Target, a nonstructural protein from unclassified Microviridae: MTQRAVLAVFDSAVQAYGQPIFVAHVGAGVRSFQDEVQRPAQDNSLHMHSEDYHLSHIADYDEETGAFTVPREGVRVLIRGKDVPKKEHQA

Starting binder, a nanobody (VHH): QVKLQESGGGLVQPGGSLRLSCASSVPFFDLIYRGWYRQAPGKQRELVAGITILKRINYADSVKGRFTISRDDAKNTVFLQMNSLTTEDTAVYYCNARSISDDVYYDYWGQGTQVTVSS

Co-folded model of the target and the binder:
Amino acid sequence: MTQRAVLAVFDSAVQAYGQPIFVAHVGAGVRSFQDEVQRPAQDNSLHMHSEDYHLSHIADYDEETGAFTVPREGVRVLIRGKDVPKKEHQA
Amino acid sequence: QVKLQESGGGLVQPGGSLRLSCASSVPFFDLIYRGWYRQAPGKQRELVAGITILKRINYADSVKGRFTISRDDAKNTVFLQMNSLTTEDTAVYYCNARSISDDVYYDYWGQGTQVTVSS
């Protein structure tokens, strides 16, 4: 695979994206984001303030050329924290 | 398919430190999660620390402030720095990695490394 998706989490409380992350597939990032939103912990801001966050696909990176490209329709929201199903408290 | 190789376990006195290493046969971006778990005799396996592909870190409450997970992307290696060890930390420590394909999670485990805290 010569192309990597570049994702970032947007924090609306500060109106900025965090560090860009390379993933092999956008689905891996989406699942990791969902799992973290659903993990109850006092120091987990994605869980405690899920309504402030969304995960976006911000670019693609071509490993053969070194080129970054922006998706044709621009930066795309993959999933919002508020739209992740809530889980019951786990034992 | 994914091979994990642990090192760094051993015998240490209370108050001491150890650093565990776990090398992976694949790069970090091929895995959604890397973690450390432990199991003491007669106890269930429990999470110690984990780091996700989005660089989110989680620690068990019992190790917060004493243990630090970190990674070296060039070596595809995750570390667990364990400080201020007590006898309650005695266990087999397992490296874990998780991938996802077609909405199915796949977990990979190392063989385990014994950590013994004893005077």
């Amino acid at each position: 695979m010569t192309q990597r998706a570049v994702l970032a989490v947007f924090d609306s409380a500060v109106q900025a994206y965090g560090q860009p992350i390379f993933v092999a597939h956008v689905g891996a990032g989406v699942r990791s984001f969902q799992d973290e939103v659903q993990r109850p912990a006092q120091d987990n801001s994605l869980h405690m303030h899920s309504e402030d966050y969304h995960l976006s696909h911000i670019a693609d990176y071509d490993e053969e050329t070194g080129a970054f490209t922006v998706p044709r329709e621009g930066v795309r929201v993959l999933i919002r924290g508020k739209d992740v199903p809530k889980k019951e408290h786990q034992a | 398919q994914v091979k994990l190789q642990e090192s760094g376990g051993g015998l240490v006195q209370p108050g001491g430190s150890l650093r565990l290493s776990c090398a992976s046969s694949v790069p970090f971006f091929d895995l959604i999660y890397r973690g450390w778990y432990r199991q003491a005799p007669g106890k269930q396996r429990e999470l110690v620390a984990g780091i996700t592909i989005l660089k989110r870190i989680n620690y068990a409450d019992s190790v917060k402030g004493r243990f630090t997970i970190s990674r070296d992307d060039a070596k595809n290696t995750v570390f667990l720095q364990m400080n201020s060890l007590t006898t309650e930390d005695t266990a087999v420590y397992y490296c874990n990695a998780r991938s996802i394909s077609d909405d199915v999670y796949y977990d990979y485990w190392g063989q385990g490394t014994q950590v013994t805290v004893s005077s």

The site centers on a helical stretch of the target carrying Ala28, Gly29, Arg31, Ser32, Phe33, Asp35 and Glu36. Target strand residues Ile21, Phe22 and Val23 add nonpolar surface, while Arg39 and Asp43 supply charges from a loop.

All structures and binding effects here are computed, not measured. Numbering is sequential along each chain and follows no antibody scheme. Every swap is in the binder, and each mutant is built from and compared with the reference, the best design so far.

## Mutant 1

The swaps are p.Phe29Tyr in CDR1 and p.Asn58Tyr in CDR2. Phe29 rests against target Arg4 and Val23 and shares a backbone hydrogen bond with Ala24; Asn58 hydrogen-bonds to target Arg39.

Predicted binding is reduced, so the starting design remains the reference. No reliable pose emerges to show which tyrosine is responsible.

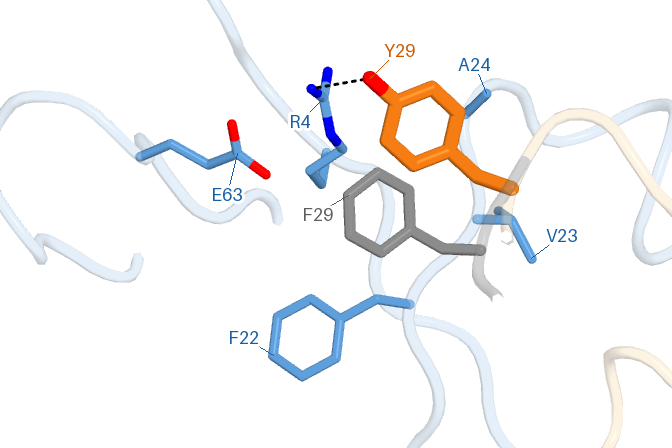
p.Phe29Tyr near target Arg4, Val23 and Ala24, with the old side chain gray, the new one orange and target residues blue. Only one of the repeated predictions is pictured each time, with dashes for its possible hydrogen bonds; a bond that most other predictions lack is treated as absent in the text.

## Mutant 2

This mutant pairs p.Arg56Phe in CDR2 with p.Ile100Leu in CDR3. Arg56 lies against target Glu36 and Leu46 and hydrogen-bonds to Ser45; Ile100 touches target Ala28 and Arg31.

The pair is predicted to be advantageous and is kept. Phe56 retains the packing without the hydrogen bond, and Leu100 touches target Arg31. Binder Phe28, Phe29 and Thr52 also gain contacts. An aromatic ring may suit nonpolar target Leu46 better, though neither swap is isolated.

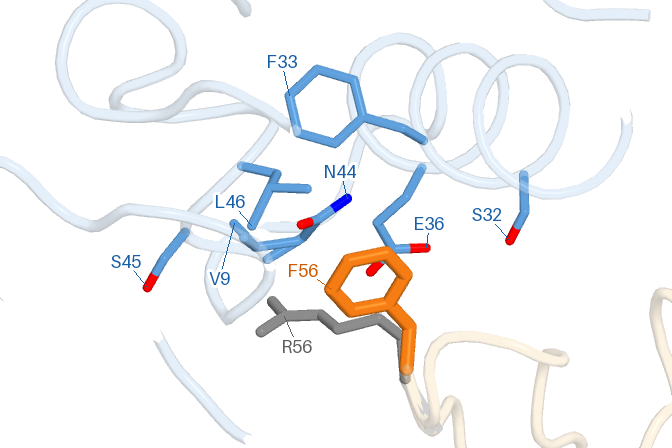
p.Arg56Phe beside target Glu36, Ser45 and Leu46.

## Mutant 3

Each CDR takes a swap: p.Phe29Ile, p.Ile57Leu and p.Tyr105Asp. Phe29 contacts target Arg4, Val23 and Ala24, Ile57 grazes target Arg39, and Tyr105 hydrogen-bonds to target Arg31 and Asp35.

Predicted binding is improved, and all three enter the reference. Ile29 adds target Phe22, the Leu57 backbone hydrogen-bonds to target Arg39, and Asp105 forms a salt bridge with target Arg31. Any of these might outweigh the contacts that binder Phe28 and Lys55 lose.

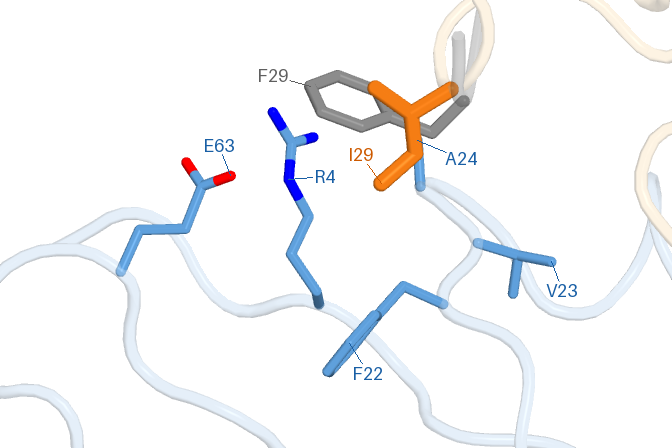
p.Phe29Ile beside target Arg4, Phe22, Val23 and Ala24.

## Mutant 4

CDR2 receives p.Leu54Ser and p.Leu57Asn. Leu54 nestles among target Ile21, Gly29, Ser32, Phe33 and Leu55, while Leu57 meets target Arg39 through its backbone.

The combination is computed to be strongly unfavorable and is dropped. Its binding geometry is uncertain, but small, polar serine plausibly leaves a mostly hydrophobic pocket unfilled.

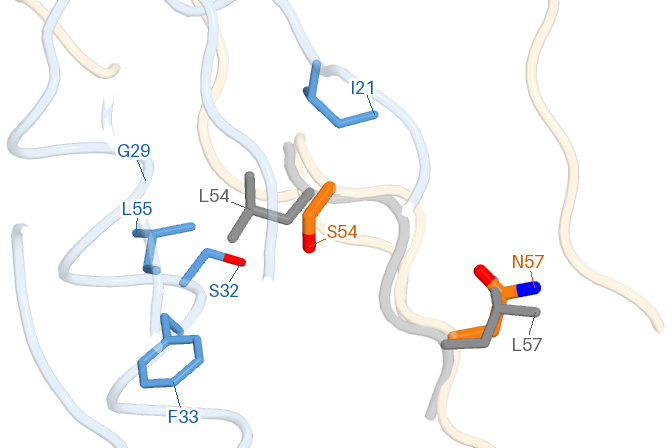
p.Leu54Ser and p.Leu57Asn overlaid on the earlier pose, with target Ile21, Phe33 and Leu55.

## Mutant 5

Here p.Ile29Lys and p.Leu100Tyr accompany p.Thr52Ile in CDR2. Ile29 contacts target Arg4 and Phe22 through Ala24, Leu100 touches target Gly27 and Arg31, and Thr52 hydrogen-bonds to target Ser32.

The set is predicted to be very damaging, and the reference stands. Without a dependable pose, explanations are tentative: lysine may repel target Arg4, and isoleucine lacks threonine's hydroxyl.

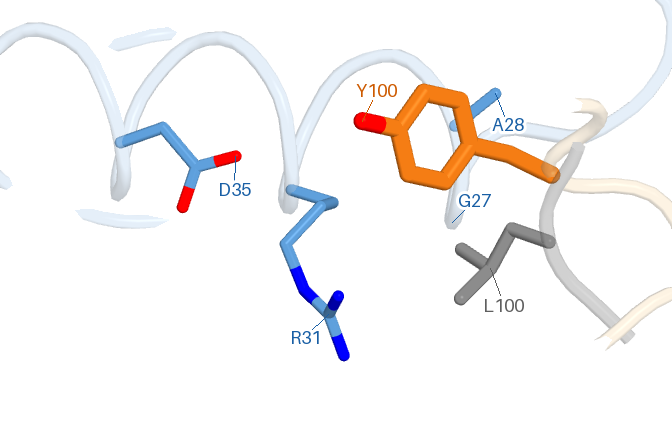
p.Leu100Tyr overlaid on the earlier pose, near target Gly27 and Arg31.

## Mutant 6

The lone swap is p.Ile53Asn in CDR2, where isoleucine only brushes target Ile21 through Val23, Ala28, Gly29 and Ser32.

It is predicted to be helpful and carries forward. Asn53 hydrogen-bonds to target Ser32 and the backbone of target Ala28. These bonds apparently repay two losses: binder Thr52's bond to target Ser32 and binder Leu54's contact with target Leu55.

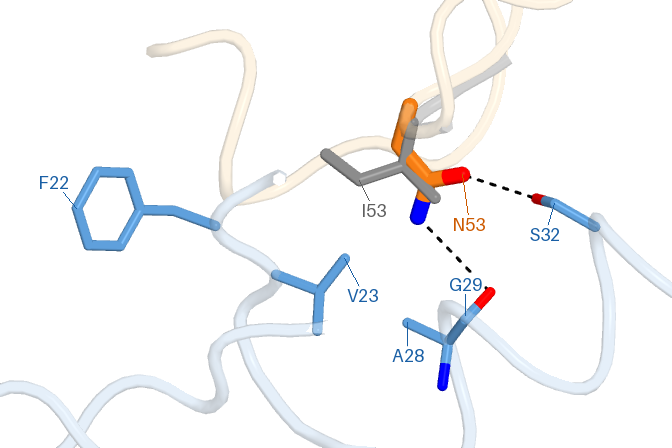
p.Ile53Asn beside target Ala28, Gly29 and Ser32.

## Mutant 7

At the same position, p.Asn53Val replaces the residue bonded to target Ala28 and Ser32.

Predicted binding is reduced, so Asn53 stays. Val53 leans on target Val23 and Ala28. Binder Ile32 and Thr52 gain helix contacts, while Leu100 loses one. In this background, nonpolar packing seems a poor substitute for asparagine's hydrogen bonds.

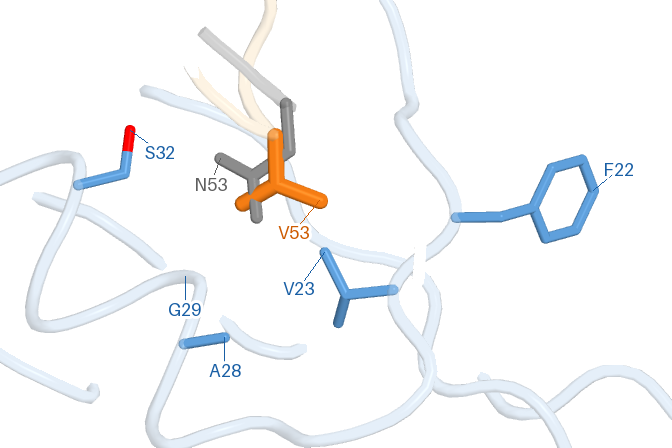
p.Asn53Val beside target Val23, Ala28 and Ser32.

## Mutant 8

CDR3 takes p.Leu100Gly and p.Asp105Glu. Both old residues engage target Arg31, Leu100 by packing and Asp105 by a salt bridge.

The mutant is predicted to be very harmful and is set aside. Glu105 preserves the bridge, but Gly100 merely skims target His25. Lost packing, a more flexible loop or the longer acid could each contribute.

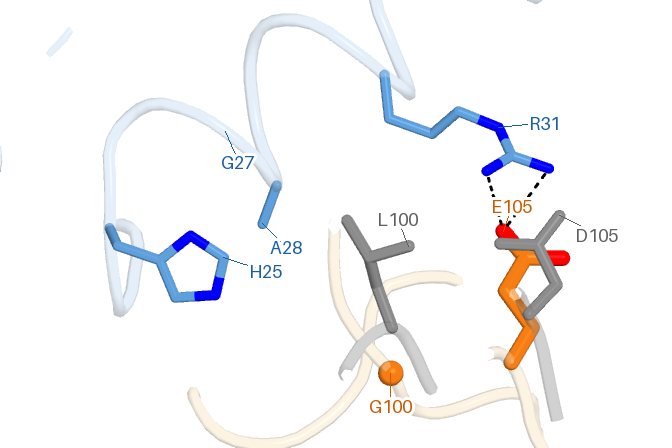
p.Leu100Gly and p.Asp105Glu near target His25 and Arg31.

## Mutant 9

The swaps p.Asp30Glu in CDR1 and p.Ser101Glu in CDR3 alter residues with no persistent target contact.

The result is computed to be favorable and becomes the reference. Neither glutamate settles against the target, so contacts do not explain the gain.

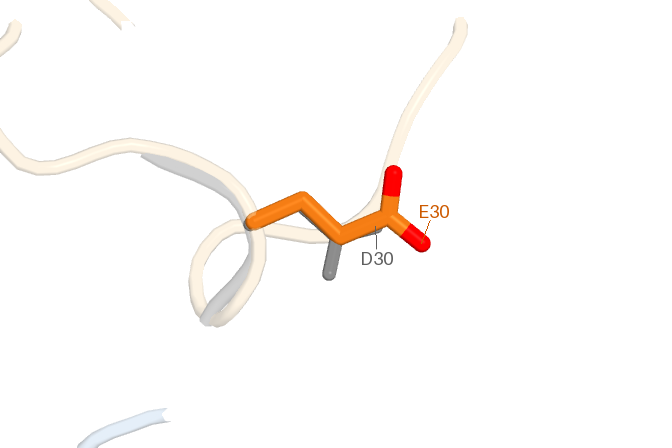
p.Asp30Glu, with no target residue near enough to draw.

## Mutant 10

This mutant combines p.Leu54Ile and p.Phe56Ile. Leu54 sits against target Gly29, Ser32 and Phe33, and Phe56 against target Glu36 and Leu46.

Predicted binding is sharply reduced; neither swap is kept. The binder cannot be placed with confidence. Both positions remain hydrophobic, which suggests that side-chain shape matters at one or both.

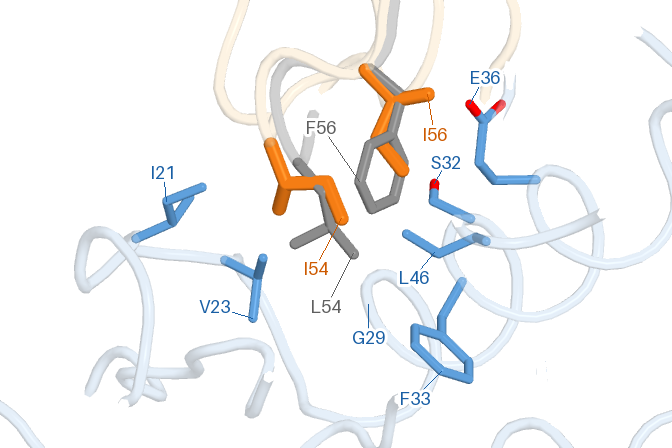
p.Leu54Ile and p.Phe56Ile overlaid on the earlier pose, near target Phe33, Glu36 and Leu46.

## Mutant 11

The swaps are p.Thr52Ser and p.Asn53Val in CDR2, with p.Arg98Lys and p.Tyr106Val in CDR3. Thr52 grazes target Ser32, Asn53 bonds to target Ala28 and Ser32, and the other two lack stable target contacts.

Together they are predicted to be advantageous, and all four carry forward. Ser52 hydrogen-bonds to target Ser32, Val53 meets target Val23, and Lys98 forms a salt bridge with target Asp35; Val106 stays unengaged. Binder Ile29 and Ile32 also gain contacts. Since Val53 alone is computed to be unfavorable, its companions probably compensate, perhaps through the new polar links.

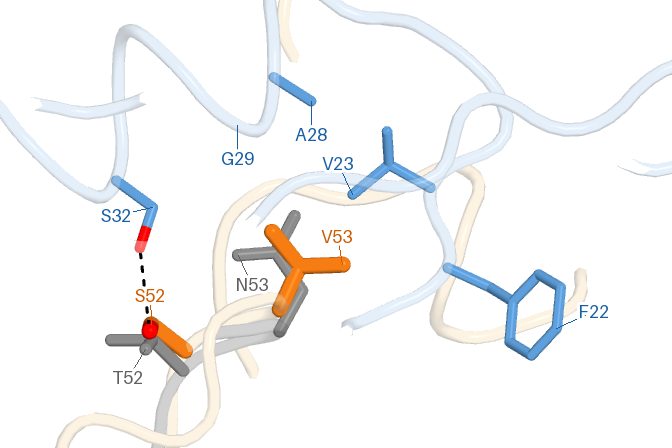
p.Asn53Val and p.Thr52Ser near target Val23, Ala28 and Ser32.

## Mutant 12

Next come p.Asn58Arg and p.Leu100Ile. Asn58 hydrogen-bonds to target Arg39, and Leu100 now rests on target Gly27.

The pair is predicted to be damaging, leaving the reference in place. Ile100 touches target Arg31, while Arg58 loses the hydrogen bond and brings positive charge close to target Arg39. That repulsion is a likely cost.

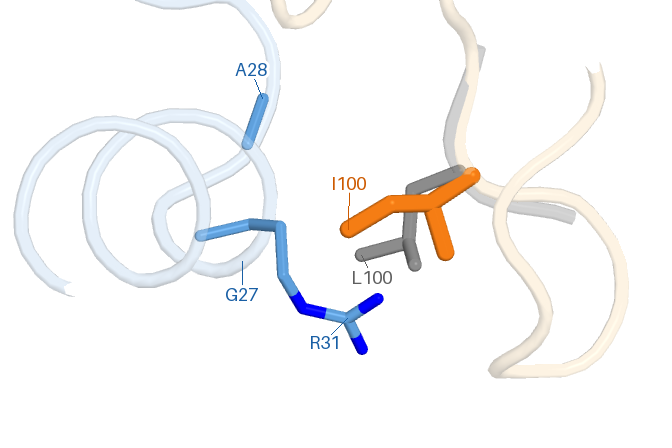
p.Leu100Ile beside target Gly27, Ala28 and Arg31.

## Mutant 13

Here p.Leu54Thr joins p.Asp105Asn. Leu54 fills its pocket between target strands and helix; Asp105 pairs with target Arg31, close to the like-charged target Asp35.

Predicted binding is greatly reduced, and both are discarded. Thr54 hydrogen-bonds to target Ser32 but no longer reaches target Phe33 or Leu55. Asn105 trades the salt bridge for a hydrogen bond, and binder Lys98 loses its bridge too. Shallower packing and lost charge pairing may both count.

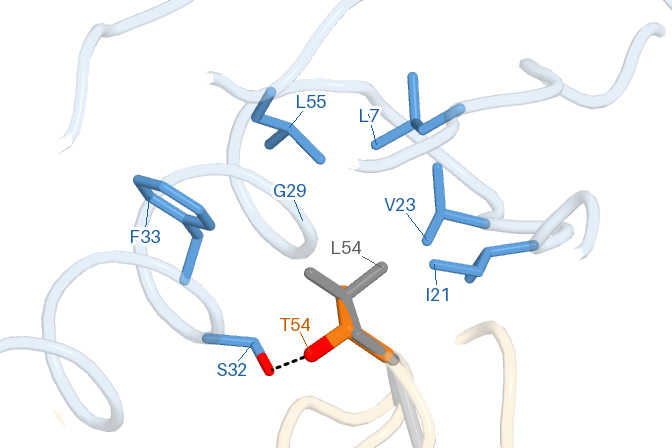
p.Leu54Thr among target Ile21, Ser32, Phe33 and Leu55.

## Mutant 14

The swaps are p.Phe56Leu and p.Asp105Glu. Phe56 covers target Ser32, Glu36 and Leu46, and Asp105 bridges to target Arg31.

This is computed to be highly unfavorable, so the reference holds. Leu56 reaches only target Glu36, suggesting that leucine is too small here. Glu105 again keeps the bridge, although its extra length may carry a cost.

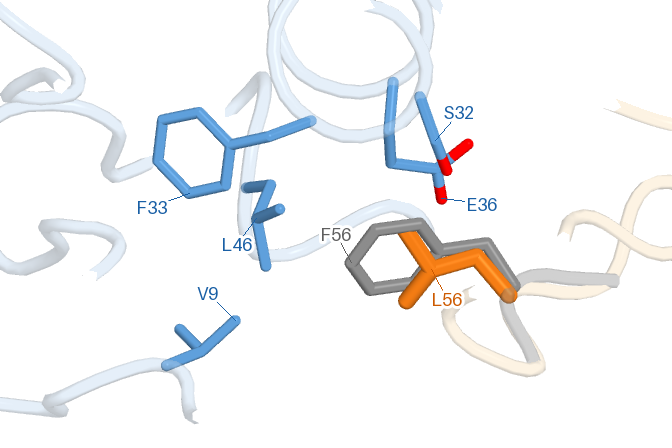
p.Phe56Leu beside target Ser32, Glu36 and Leu46.

## Mutant 15

The same positions take p.Phe56Tyr and p.Asp105Trp, altering the ring over target Ser32, Glu36 and Leu46 and the acid paired with target Arg31.

The swaps are predicted to be very harmful and are dropped. Tyr56 loses target Ser32, and Trp105 lies against target Arg31 without charge pairing. Binder Glu30 gains a salt bridge with target Arg4, but binder Asn58 and Lys98 lose their polar links. The added bulk may shift the interface.

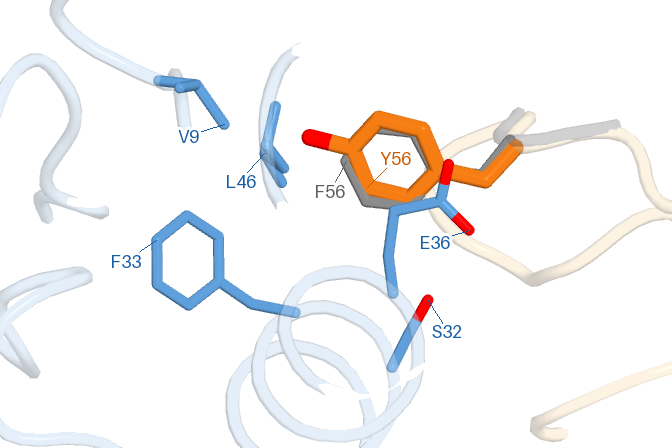
p.Phe56Tyr beside target Ser32, Glu36 and Leu46.

## Mutant 16

CDR2 receives p.Leu54Ser and p.Phe56Leu. Leu54 occupies the pocket by target Ile21 and Phe33, while Phe56 spans target Ser32, Glu36 and Leu46.

Predicted binding is reduced by a wide margin, and the reference is retained. No trustworthy pose results; shrinking both side chains presumably removes too much nonpolar contact.

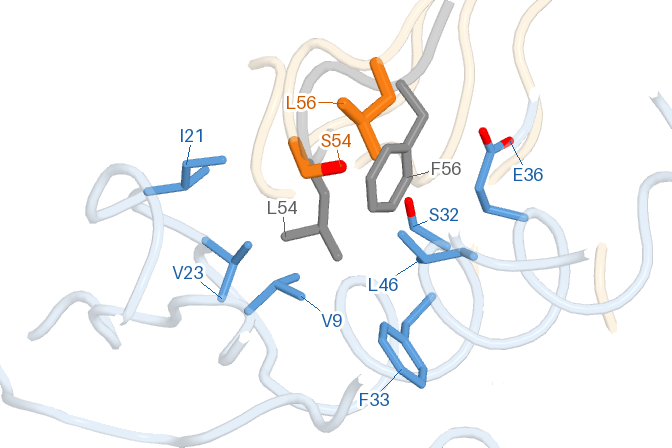
p.Leu54Ser and p.Phe56Leu overlaid on the earlier pose, near target Ile21, Phe33 and Leu46.

## Mutant 17

This mutant carries p.Ile32Val in CDR1, p.Phe56Tyr and p.Leu100Asp. Ile32 touches target Ala28, Arg31 and Ser32; Phe56 covers target Ser32, Glu36 and Leu46; Leu100 meets target Gly27.

The trio is computed to be unfavorable and is not adopted. Val32 keeps its partners and Asp100 adds a salt bridge with target Arg31, but Tyr56 again misses target Ser32. Binder Leu54, Asn58 and Lys64 each lose an interaction, possibly outweighing the new bridge.

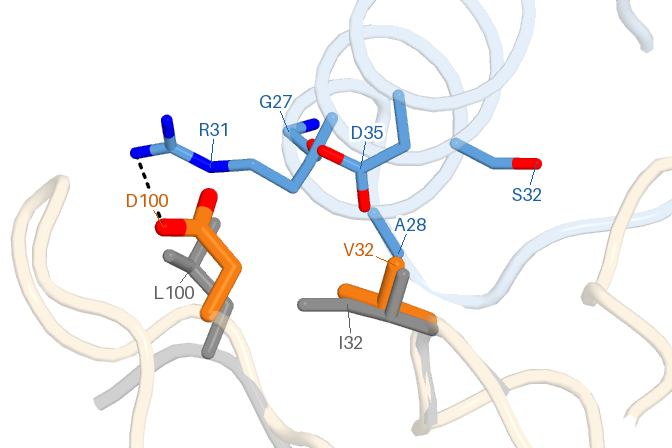
p.Ile32Val and p.Leu100Asp near target Gly27, Ala28, Arg31 and Ser32.

## Mutant 18

The swaps p.Asn58Trp, p.Leu100Thr and p.Asp105Trp replace residues that engage target Arg39, Gly27 and Arg31, respectively.

They are predicted to be severely damaging, and none is kept. The tryptophans lie against the arginines, and Thr100 scarcely reaches target Arg31. Binder Tyr33 gains contact with target Asp35, which probably cannot offset losing the Asn58 hydrogen bond and the Lys98 and Asp105 salt bridges.

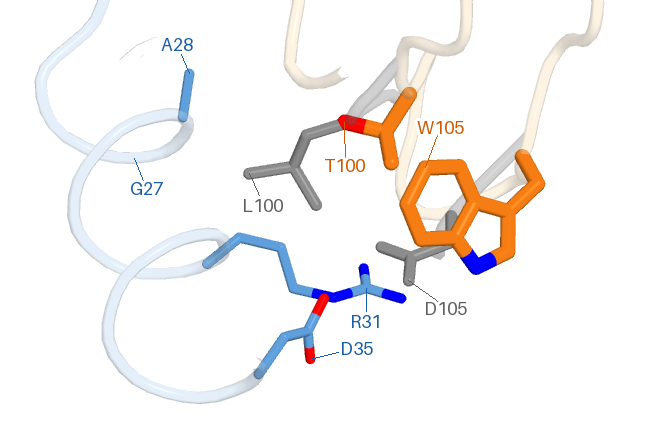
p.Asp105Trp and p.Leu100Thr near target Gly27, Arg31 and Asp35.

## What the predictions favor

The best design is mutant 11, with predicted binding greatly improved over the start: QVKLQESGGGLVQPGGSLRLSCASSVPFIELIYRGWYRQAPGKQRELVAGISVLKFLNYADSVKGRFTISRDDAKNTVFLQMNSLTTEDTAVYYCNAKSLEDDVDVDYWGQGTQVTVSS

It carries p.Phe29Ile, p.Asp30Glu, p.Thr52Ser, p.Ile53Val, p.Arg56Phe, p.Ile57Leu, p.Arg98Lys, p.Ile100Leu, p.Ser101Glu, p.Tyr105Asp and p.Tyr106Val.

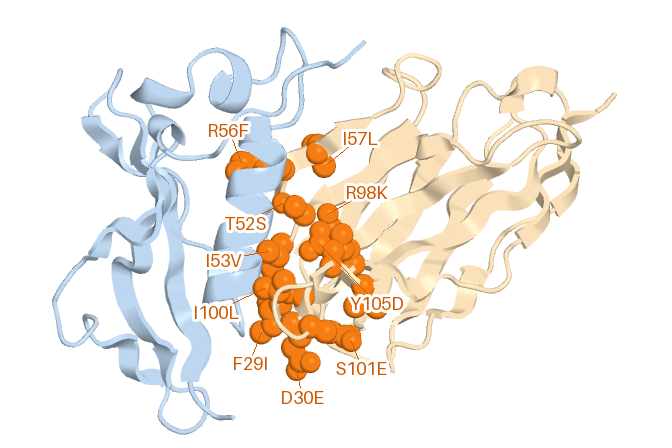
The final complex, with the target pale blue, the binder pale orange and side chains that differ from the start as orange spheres.

Only position 53 is varied alone, so other preferences are inferred from combinations. The predictions favor a hydrophobic center in CDR2, with Leu54 reaching target Ile21, Phe33 and Leu55, and Phe56 covering target Glu36 and Leu46. Aliphatic binder residues at 29, 32 and 100 extend the packing.

Around that center, they favor matched polar partners: Ser52 with target Ser32, Asn58 with target Arg39, Lys98 with target Asp35, and Asp105 with target Arg31. At binder position 53, asparagine is preferred in single swaps, though valine serves alongside the other changes of mutant 11.

They disfavor combinations that put a smaller or beta-branched residue at binder position 54, replace Phe56 even with tyrosine, place a bulky or positive side chain at 58, or lengthen or neutralize Asp105.